Nanobody mutations at the surface of a RimI-like acetylase

The target was a RimI-like ribosomal protein S18 acetylase from Actinomycetes, possibly a single domain of it. Its site was largely helical, with a leucine-rich patch beside acidic residues. All structures and binding effects here are computed estimates that only experiments could confirm.

Target sequence: MDADVAIVPMGLGHLRQVLDLGHQVFDTGTKPYTSWSLTSVAEHLDSPDNACWVALDSDRVVGFVLGSMEFELRDDWGYLEWIAVAPDMQGHGIAGRLVEACSAALFARGARRIVTDVESSNTASATLMTRRGFHPAATVTLFVRPNPNDPDAADDAALPPIAPGTKRDLIRRGRLAGDGRGTR

Starting nanobody: EVQLVESGGGLVQPGGSLRLSCAASGRIEGIRTMGWYRQAPGKGRELVAGIYSRTGITGYADSVKGRFTISRDNAKNTLYLQMNSLRPEDTAVYYCAFSESRRWGDLGDDSAYWGQGTLVTVSS

Co-folded model of the target and the binder:
Amino acid sequence: MDADVAIVPMGLGHLRQVLDLGHQVFDTGTKPYTSWSLTSVAEHLDSPDNACWVALDSDRVVGFVLGSMEFELRDDWGYLEWIAVAPDMQGHGIAGRLVEACSAALFARGARRIVTDVESSNTASATLMTRRGFHPAATVTLFVRPNPNDPDAADDAALPPIAPGTKRDLIRRGRLAGDGRGTR
Amino acid sequence: EVQLVESGGGLVQPGGSLRLSCAASGRIEGIRTMGWYRQAPGKGRELVAGIYSRTGITGYADSVKGRFTISRDNAKNTLYLQMNSLRPEDTAVYYCAFSESRRWGDLGDDSAYWGQGTLVTVSS
């Protein structure tokens, strides 16, 4: 099984399966600011300096990694933003192979370091990244102030850290939907 | 610097079609995303359709899927929006935008260039 999985550069022909796999794997319903959409994939694949790879079991995309040279406008940092492996294919080293392929590509493009952001509750991803030479560097805490005049918002502020099935945070991400905040 | 000129707006009956054009001039080498936006009276501006400059990947607002088609003529640096099966709720000023941002639909993007807009009115 694992010997038959190939790690290849992502092409346009993989787009649909990558999008579908991310919908299956990423828990956007319980994360305060995580979204997954066509834009998540397209913005990486469209970059000429992308580091996007898929894991193929025959014609099936069973894993992917989306990386770029575009972290916060820093020109010598690589960013490993998205990684997923199909649930039935986990535990076979595929994620590690994807991290290595992405990392090698980013270093070859001149990255002096690679950044990835992992939620503190995601111990599996943190373990993966540590095994692949990543080190914790910073922690960010989201502070929330509910509107005291909105009873529904006050209930949201009393909730514990995100867990499966909790209310989804609204973080604007690159979906094709206007939020009414155009600038001129 | 990039300059954009929209054209093709006008008055059309429900069910009709229009083709909008956005001619771009200037230095477009850094442009990553292009799109059409619209703003109806009293409402915010919303993304209608977007296209990526290198791959040509397109995306559409749910309200226009199947009816509108975005395309680009790279040789002429022109962006198009073919609008079919027009409805009164499509009435708006339509704007094209070219952006150095990888993320279409980010209206807070200060690297975006905008046209002046072209009015589309769908009415009997």

Numbering runs sequentially along each chain rather than by an antibody scheme, and all mutations were in the nanobody. Initially, its CDR2 loop covered the target's leucines and Asp46, while CDR3 arginines paired with target glutamates.

Trial 1 made Ile57→Phe, Asp106→Asn, Leu107→Phe and Gly108→Arg. Only Ile57 had steady contacts, with target Leu12, Leu15, Leu38 and Ala42. Against the starting design, predicted binding heavily favored the original. No reliable pose emerged, perhaps because an aromatic ring crowded the leucine patch.

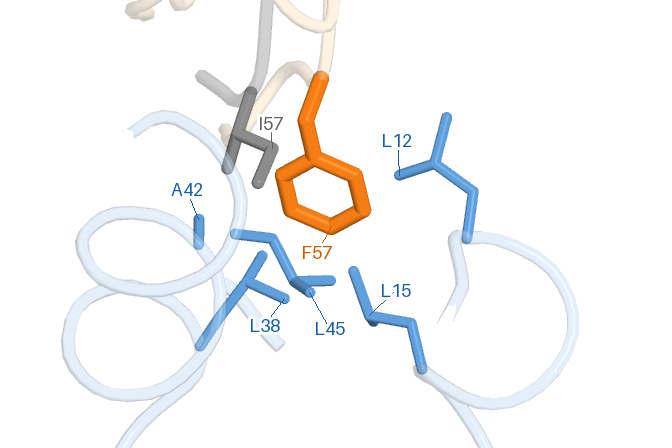
Ile57→Phe near target Leu12, Leu15, Leu38 and Ala42, with the old side chain gray, the new one orange and target residues blue. In every panel, a dashed line is a polar contact in that particular model; the text counts only contacts that most of the models share.

Trial 2 combined Tyr52→Asn, Arg54→Leu, Gly59→Gln and Arg102→His. Tyr52 had rested on target Ala42, Glu43 and Asp46, Arg54 had hydrogen-bonded to the target backbone, Gly59 had grazed target Leu38, and Arg102 had salt-bridged target Glu70. Modelled engagement fell sharply. The variant could not be placed confidently, plausibly because several anchors went at once.

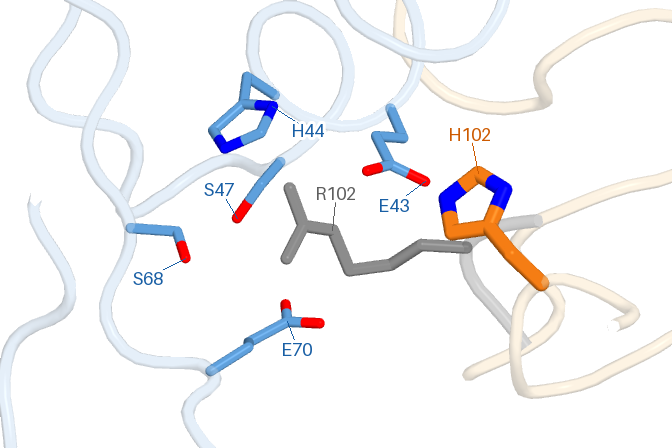
Arg102→His, overlaid on the earlier pose, near target Glu43 and Glu70.

Trial 3 tried Thr55→Asn, Trp104→Val, Gly105→Gln and Leu107→Trp. Thr55 had touched target Leu12 and hydrogen-bonded to Asp46, Trp104 had brushed target Leu38 and Thr39, and the others lacked steady partners. Judged against the starting design, predicted binding was greatly diminished, with no dependable pose. Asparagine may not have reproduced threonine's pairing of hydroxyl and methyl groups.

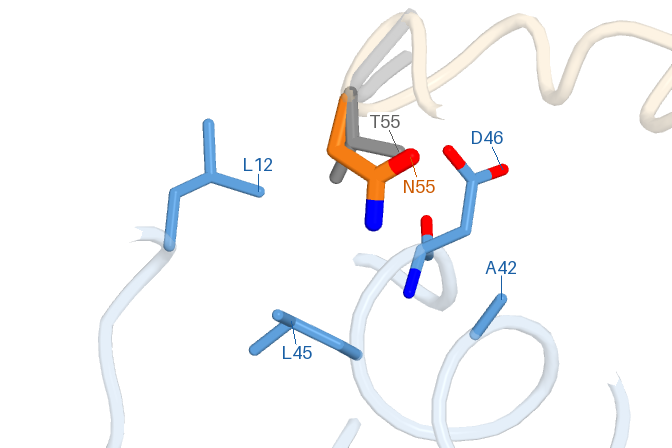
Thr55→Asn, overlaid on the earlier pose, near target Leu12 and Asp46.

Trial 4 made Thr55→Met, Ile57→Val, Thr58→Leu and Gly59→Phe. The first two positions sat against the target's leucines and Asp46, while the others skimmed its Leu38. The predicted advantage went to the starting design by a wide margin. Docking was uncertain; losing a hydroxyl at 55 and shortening 57 could both have hurt.

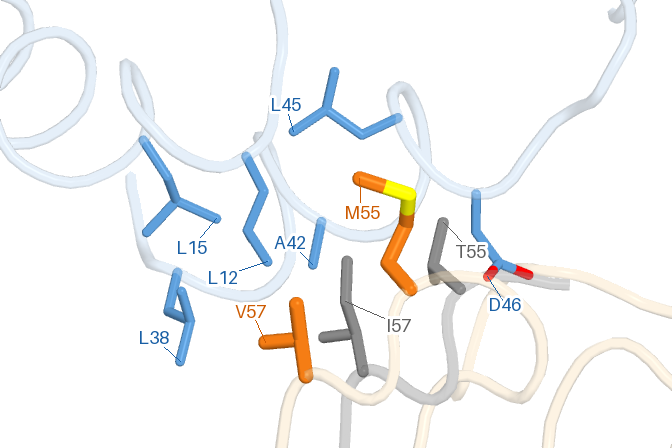
Ile57→Val and Thr55→Met near target Leu12, Leu15, Leu38 and Asp46.

Trial 5 introduced Ser53→Pro, Arg54→Ile, Arg102→Tyr and Gly105→Leu. Ser53 had grazed target Asp46, Arg54 had lain on target Asp46 and Pro48, Arg102 had met target Glu43 and Glu70, and Gly105 had no regular partner. Computed engagement was much reduced, and no convincing pose appeared. Proline beside a branched residue may have distorted CDR2.

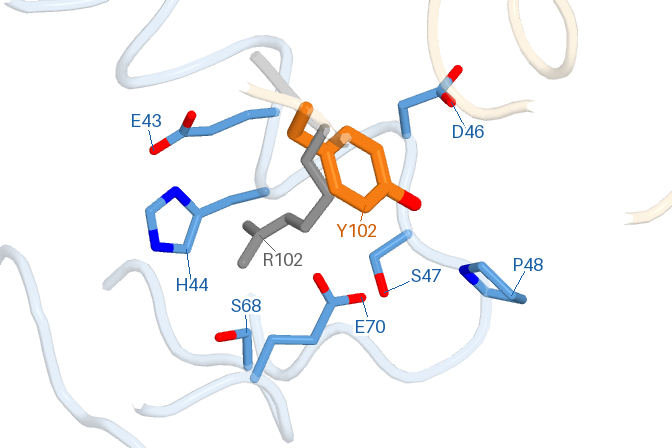
Arg102→Tyr, overlaid on the earlier pose, near target Glu43, Asp46, Ser47 and Glu70.

Trial 6 combined Ser101→Arg, Arg102→Tyr and Asp106→Glu. Of these positions, only Arg102 had held the target, at Glu43 and Glu70. Compared with the starting design, predicted binding improved, and all three mutations were kept.

In a shifted pose, Tyr102 lay against target Glu43, Asp46 and Ser47, hydrogen-bonding to Asp46 and the backbone there. Arg101 made no steady contact, and Glu106 brushed target Arg172 and Arg173. The nanobody's Gly56 and Tyr60 gained backbone hydrogen bonds to target Thr183 and Ala177, while its Arg103 lost the Glu43 salt bridge. Tyrosine's ring and hydroxyl plausibly helped, though trial 5 showed that this mutation did not guarantee a gain.

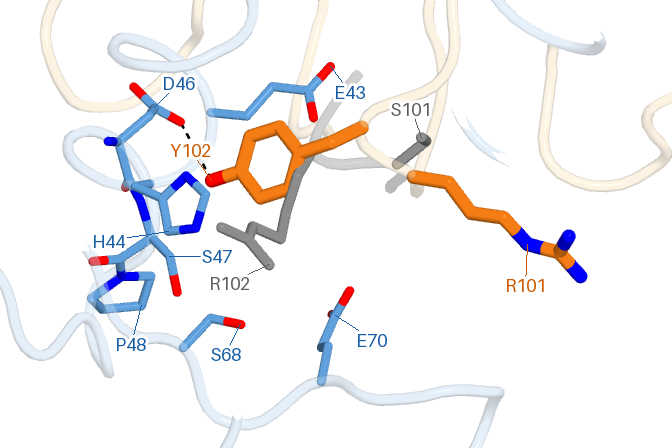
Arg102→Tyr and Ser101→Arg near target Glu43, Asp46, Ser47 and Glu70.

Trial 7 made Tyr52→Phe, Thr55→Ser and Tyr102→Asp, all at positions touching target Asp46. Against the best design so far, the variant was at a large predicted disadvantage. It had no trustworthy pose, and the acidic surface may have repelled the added carboxylate.

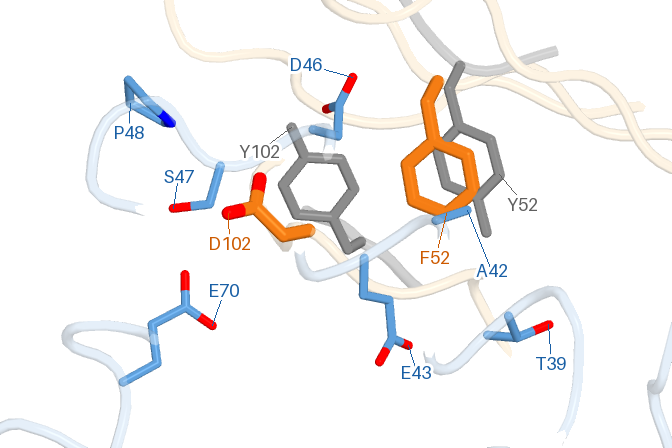
Tyr102→Asp and Tyr52→Phe near target Ala42, Glu43 and Asp46.

Trial 8 tried Tyr52→Asn, Arg54→Lys and Tyr102→Lys. Both tyrosines had lain against target Glu43 and Asp46, and Arg54 against target Asp46 and Pro48. Modelled engagement dropped steeply, leaving placement uncertain. Positive charge apparently could not make up for the lost rings.

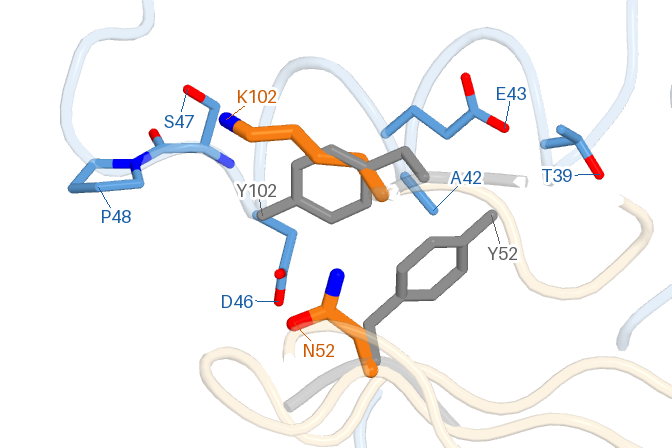
Tyr102→Lys and Tyr52→Asn, overlaid on the earlier pose, near target Glu43 and Asp46.

Trial 9 combined Arg32→Asn, Ser53→Ala, Ile57→Leu and Tyr102→Ser. The first two had skimmed target Asp46, Ile57 had covered the leucine patch, and Tyr102 had bonded to target Asp46 and Ser47. Judged against the best design so far, predicted binding was far weaker, without a reliable pose. Serine kept a hydroxyl but probably lacked tyrosine's reach.

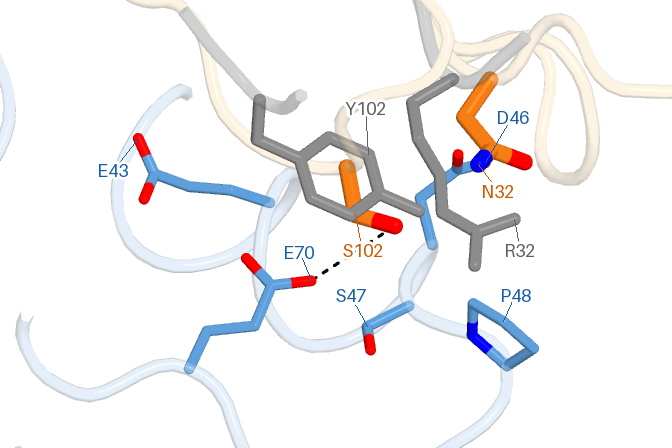
Tyr102→Ser and Arg32→Asn near target Asp46, Ser47 and Glu70.

Trial 10 made Arg54→Asn, Thr58→Pro, Arg101→Val and Tyr102→Arg. Arg54 and Tyr102 had hydrogen-bonded to target Asp46, Thr58 had grazed target Leu38, Arg181 and Thr183, and Arg101 lacked a steady partner. The prediction strongly favored the best design so far, and no pose was convincing. Arg102 had been tolerated initially, so the CDR2 changes may have contributed.

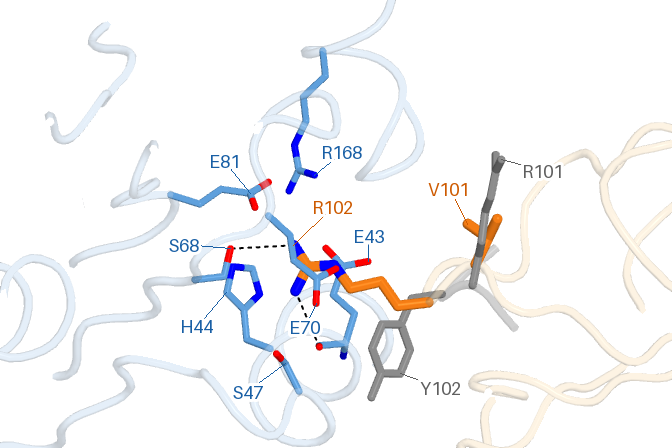
Tyr102→Arg and Arg101→Val near target Glu43, Glu70 and Glu81.

Trial 11 introduced Gly50→Gln, Ile51→Met, Ile57→Leu and Tyr102→Arg. Gly50 and Ile51 had brushed target Leu176 and Thr183 respectively, while Ile57 and Tyr102 held the target's leucines and Asp46. Computed engagement was greatly reduced, with docking unresolved. Reshaping CDR2 while removing tyrosine's hydrogen bonds may have cost too much.

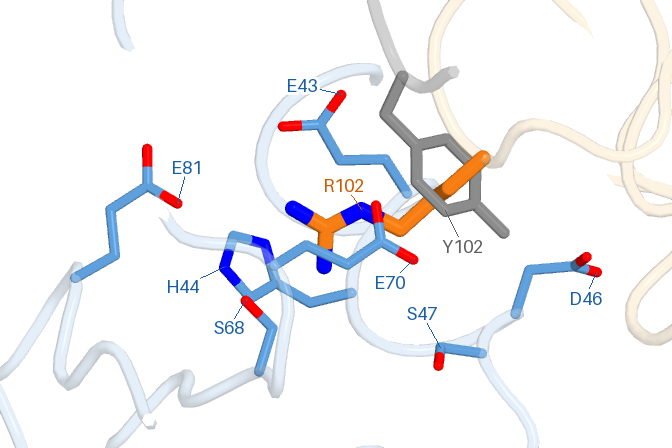
Tyr102→Arg near target Glu43, Asp46 and Glu70.

Trial 12 made Tyr52→Trp, Ser53→Thr and Arg54→Lys, replacing neighbors that all touched target Asp46. Beside the best design so far, predicted binding was much diminished. Even these conservative swaps gave no dependable pose, suggesting a shape-sensitive fit.

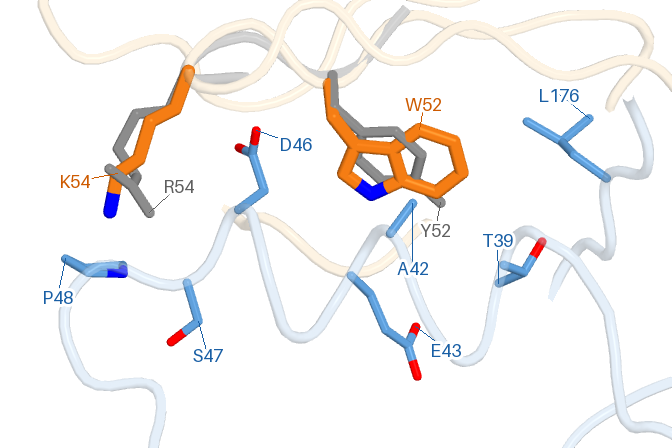
Tyr52→Trp and Arg54→Lys near target Glu43, Asp46 and Pro48.

Trial 13 combined Gly59→Val, Arg103→Lys, Gly105→Glu and Asp110→Leu. Gly59 had skimmed target Leu38 and residues 176 to 178, while the rest had no steady contacts. The predicted advantage went to the variant, which became the best design so far.

Val59 settled against target Leu38, Lys103 salt-bridged target Glu43, and Glu105 and Leu110 found no regular partners. The pose shifted, losing the nanobody's Gly56 and Tyr60 backbone bonds and its Trp104 contact with target Leu176. Added hydrophobic contact and charge pairing may have outweighed those losses, but neither was tested alone.

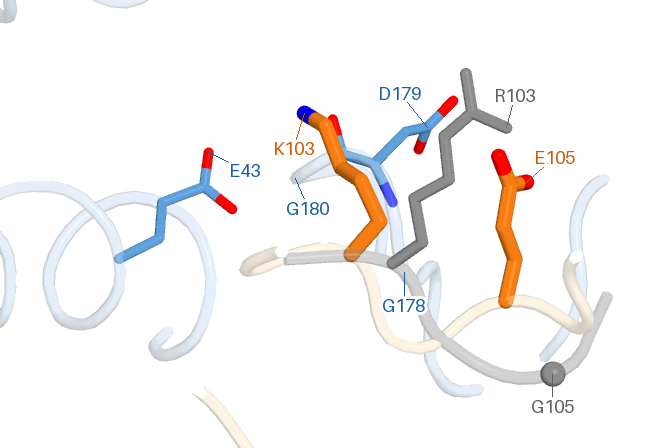
Arg103→Lys and Gly105→Glu with target Glu43, Gly178, Asp179 and Gly180.

Trial 14 tried Tyr52→Trp, Gly56→Val, Tyr102→Phe and Lys103→Arg. The tyrosines had flanked target Asp46, Gly56 had grazed it, and Lys103 had paired with target Glu43. Modelled engagement fell far below the best design so far.

In a shifted pose, Trp52 added target Thr39, Val56 still only brushed Asp46, and Arg103 bridged target Glu43, Glu70 and Glu81. However, Phe102 lacked tyrosine's hydrogen bonds, and the nanobody's Arg32 lost a salt bridge to Glu70. The missing hydroxyl was a plausible cause, though not an isolated one.

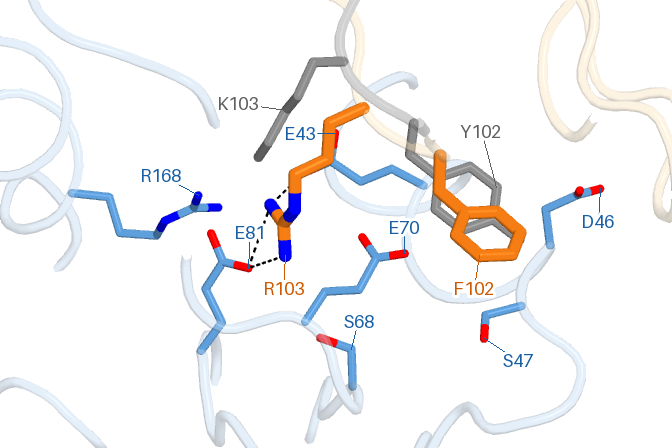
Lys103→Arg and Tyr102→Phe, with the old binder overlaid on the new pose, near target Glu43, Asp46 and Glu70.

Trial 15 made Ile28→Thr, Thr33→Val, Gly108→Ser and Ala112→Gly, all at positions without steady target contacts. Judged against the best design so far, predicted binding improved, and the mutations were kept. None of the new residues engaged the target, although the pose shifted and Lys103 nestled against target Glu43. The contacts did not really explain the gain.

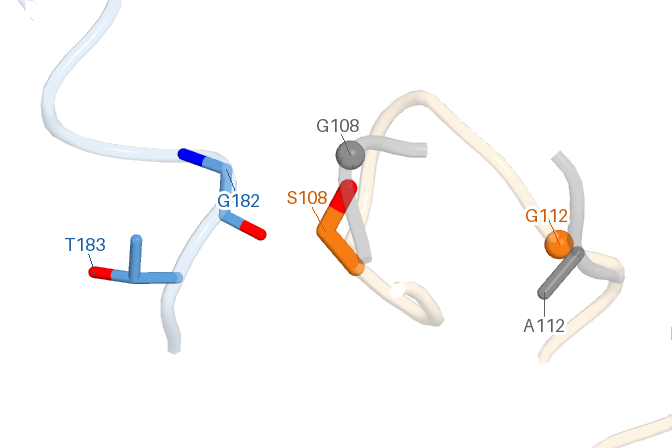
Gly108→Ser and Ala112→Gly, with the old binder overlaid on the new pose, near target Gly182 and Thr183.

The best design overall carried the mutations from trials 6, 13 and 15. It was predicted to bind far better than the start, with moderate confidence in its interface.

Final nanobody: EVQLVESGGGLVQPGGSLRLSCAASGRTEGIRVMGWYRQAPGKGRELVAGIYSRTGITVYADSVKGRFTISRDNAKNTLYLQMNSLRPEDTAVYYCAFSERYKWEELSDLSGYWGQGTLVTVSS

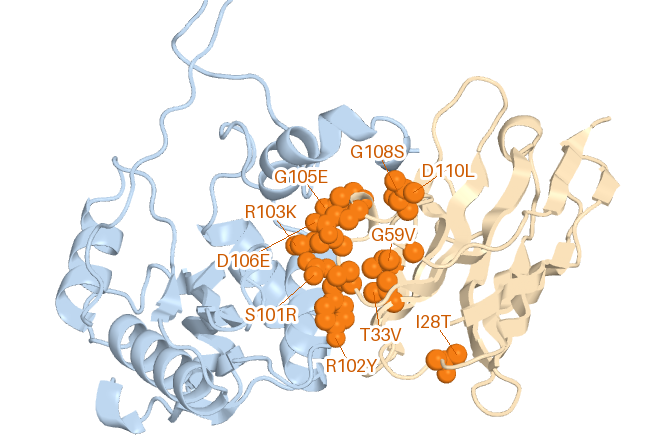
The final complex, with the target pale blue, the nanobody pale orange and side chains differing from the start as orange spheres.

The predictions favored surrounding target Asp46 with the nanobody's Tyr52 for packing and its Arg54, Thr55 and Tyr102 for packing and hydrogen bonds. The target's leucine patch suited branched aliphatic side chains, Ile57 and Val59, while its Glu43 and Glu70 suited positive partners, Lys103 and Arg32.

The predictions argued against replacing residues 52 to 57, exchanging Tyr102 once it was in place, or chasing extra salt bridges at the expense of the hydrogen bonds around target Asp46. Because mutations always came in groups, these preferences apply more firmly to the combination than to any single residue.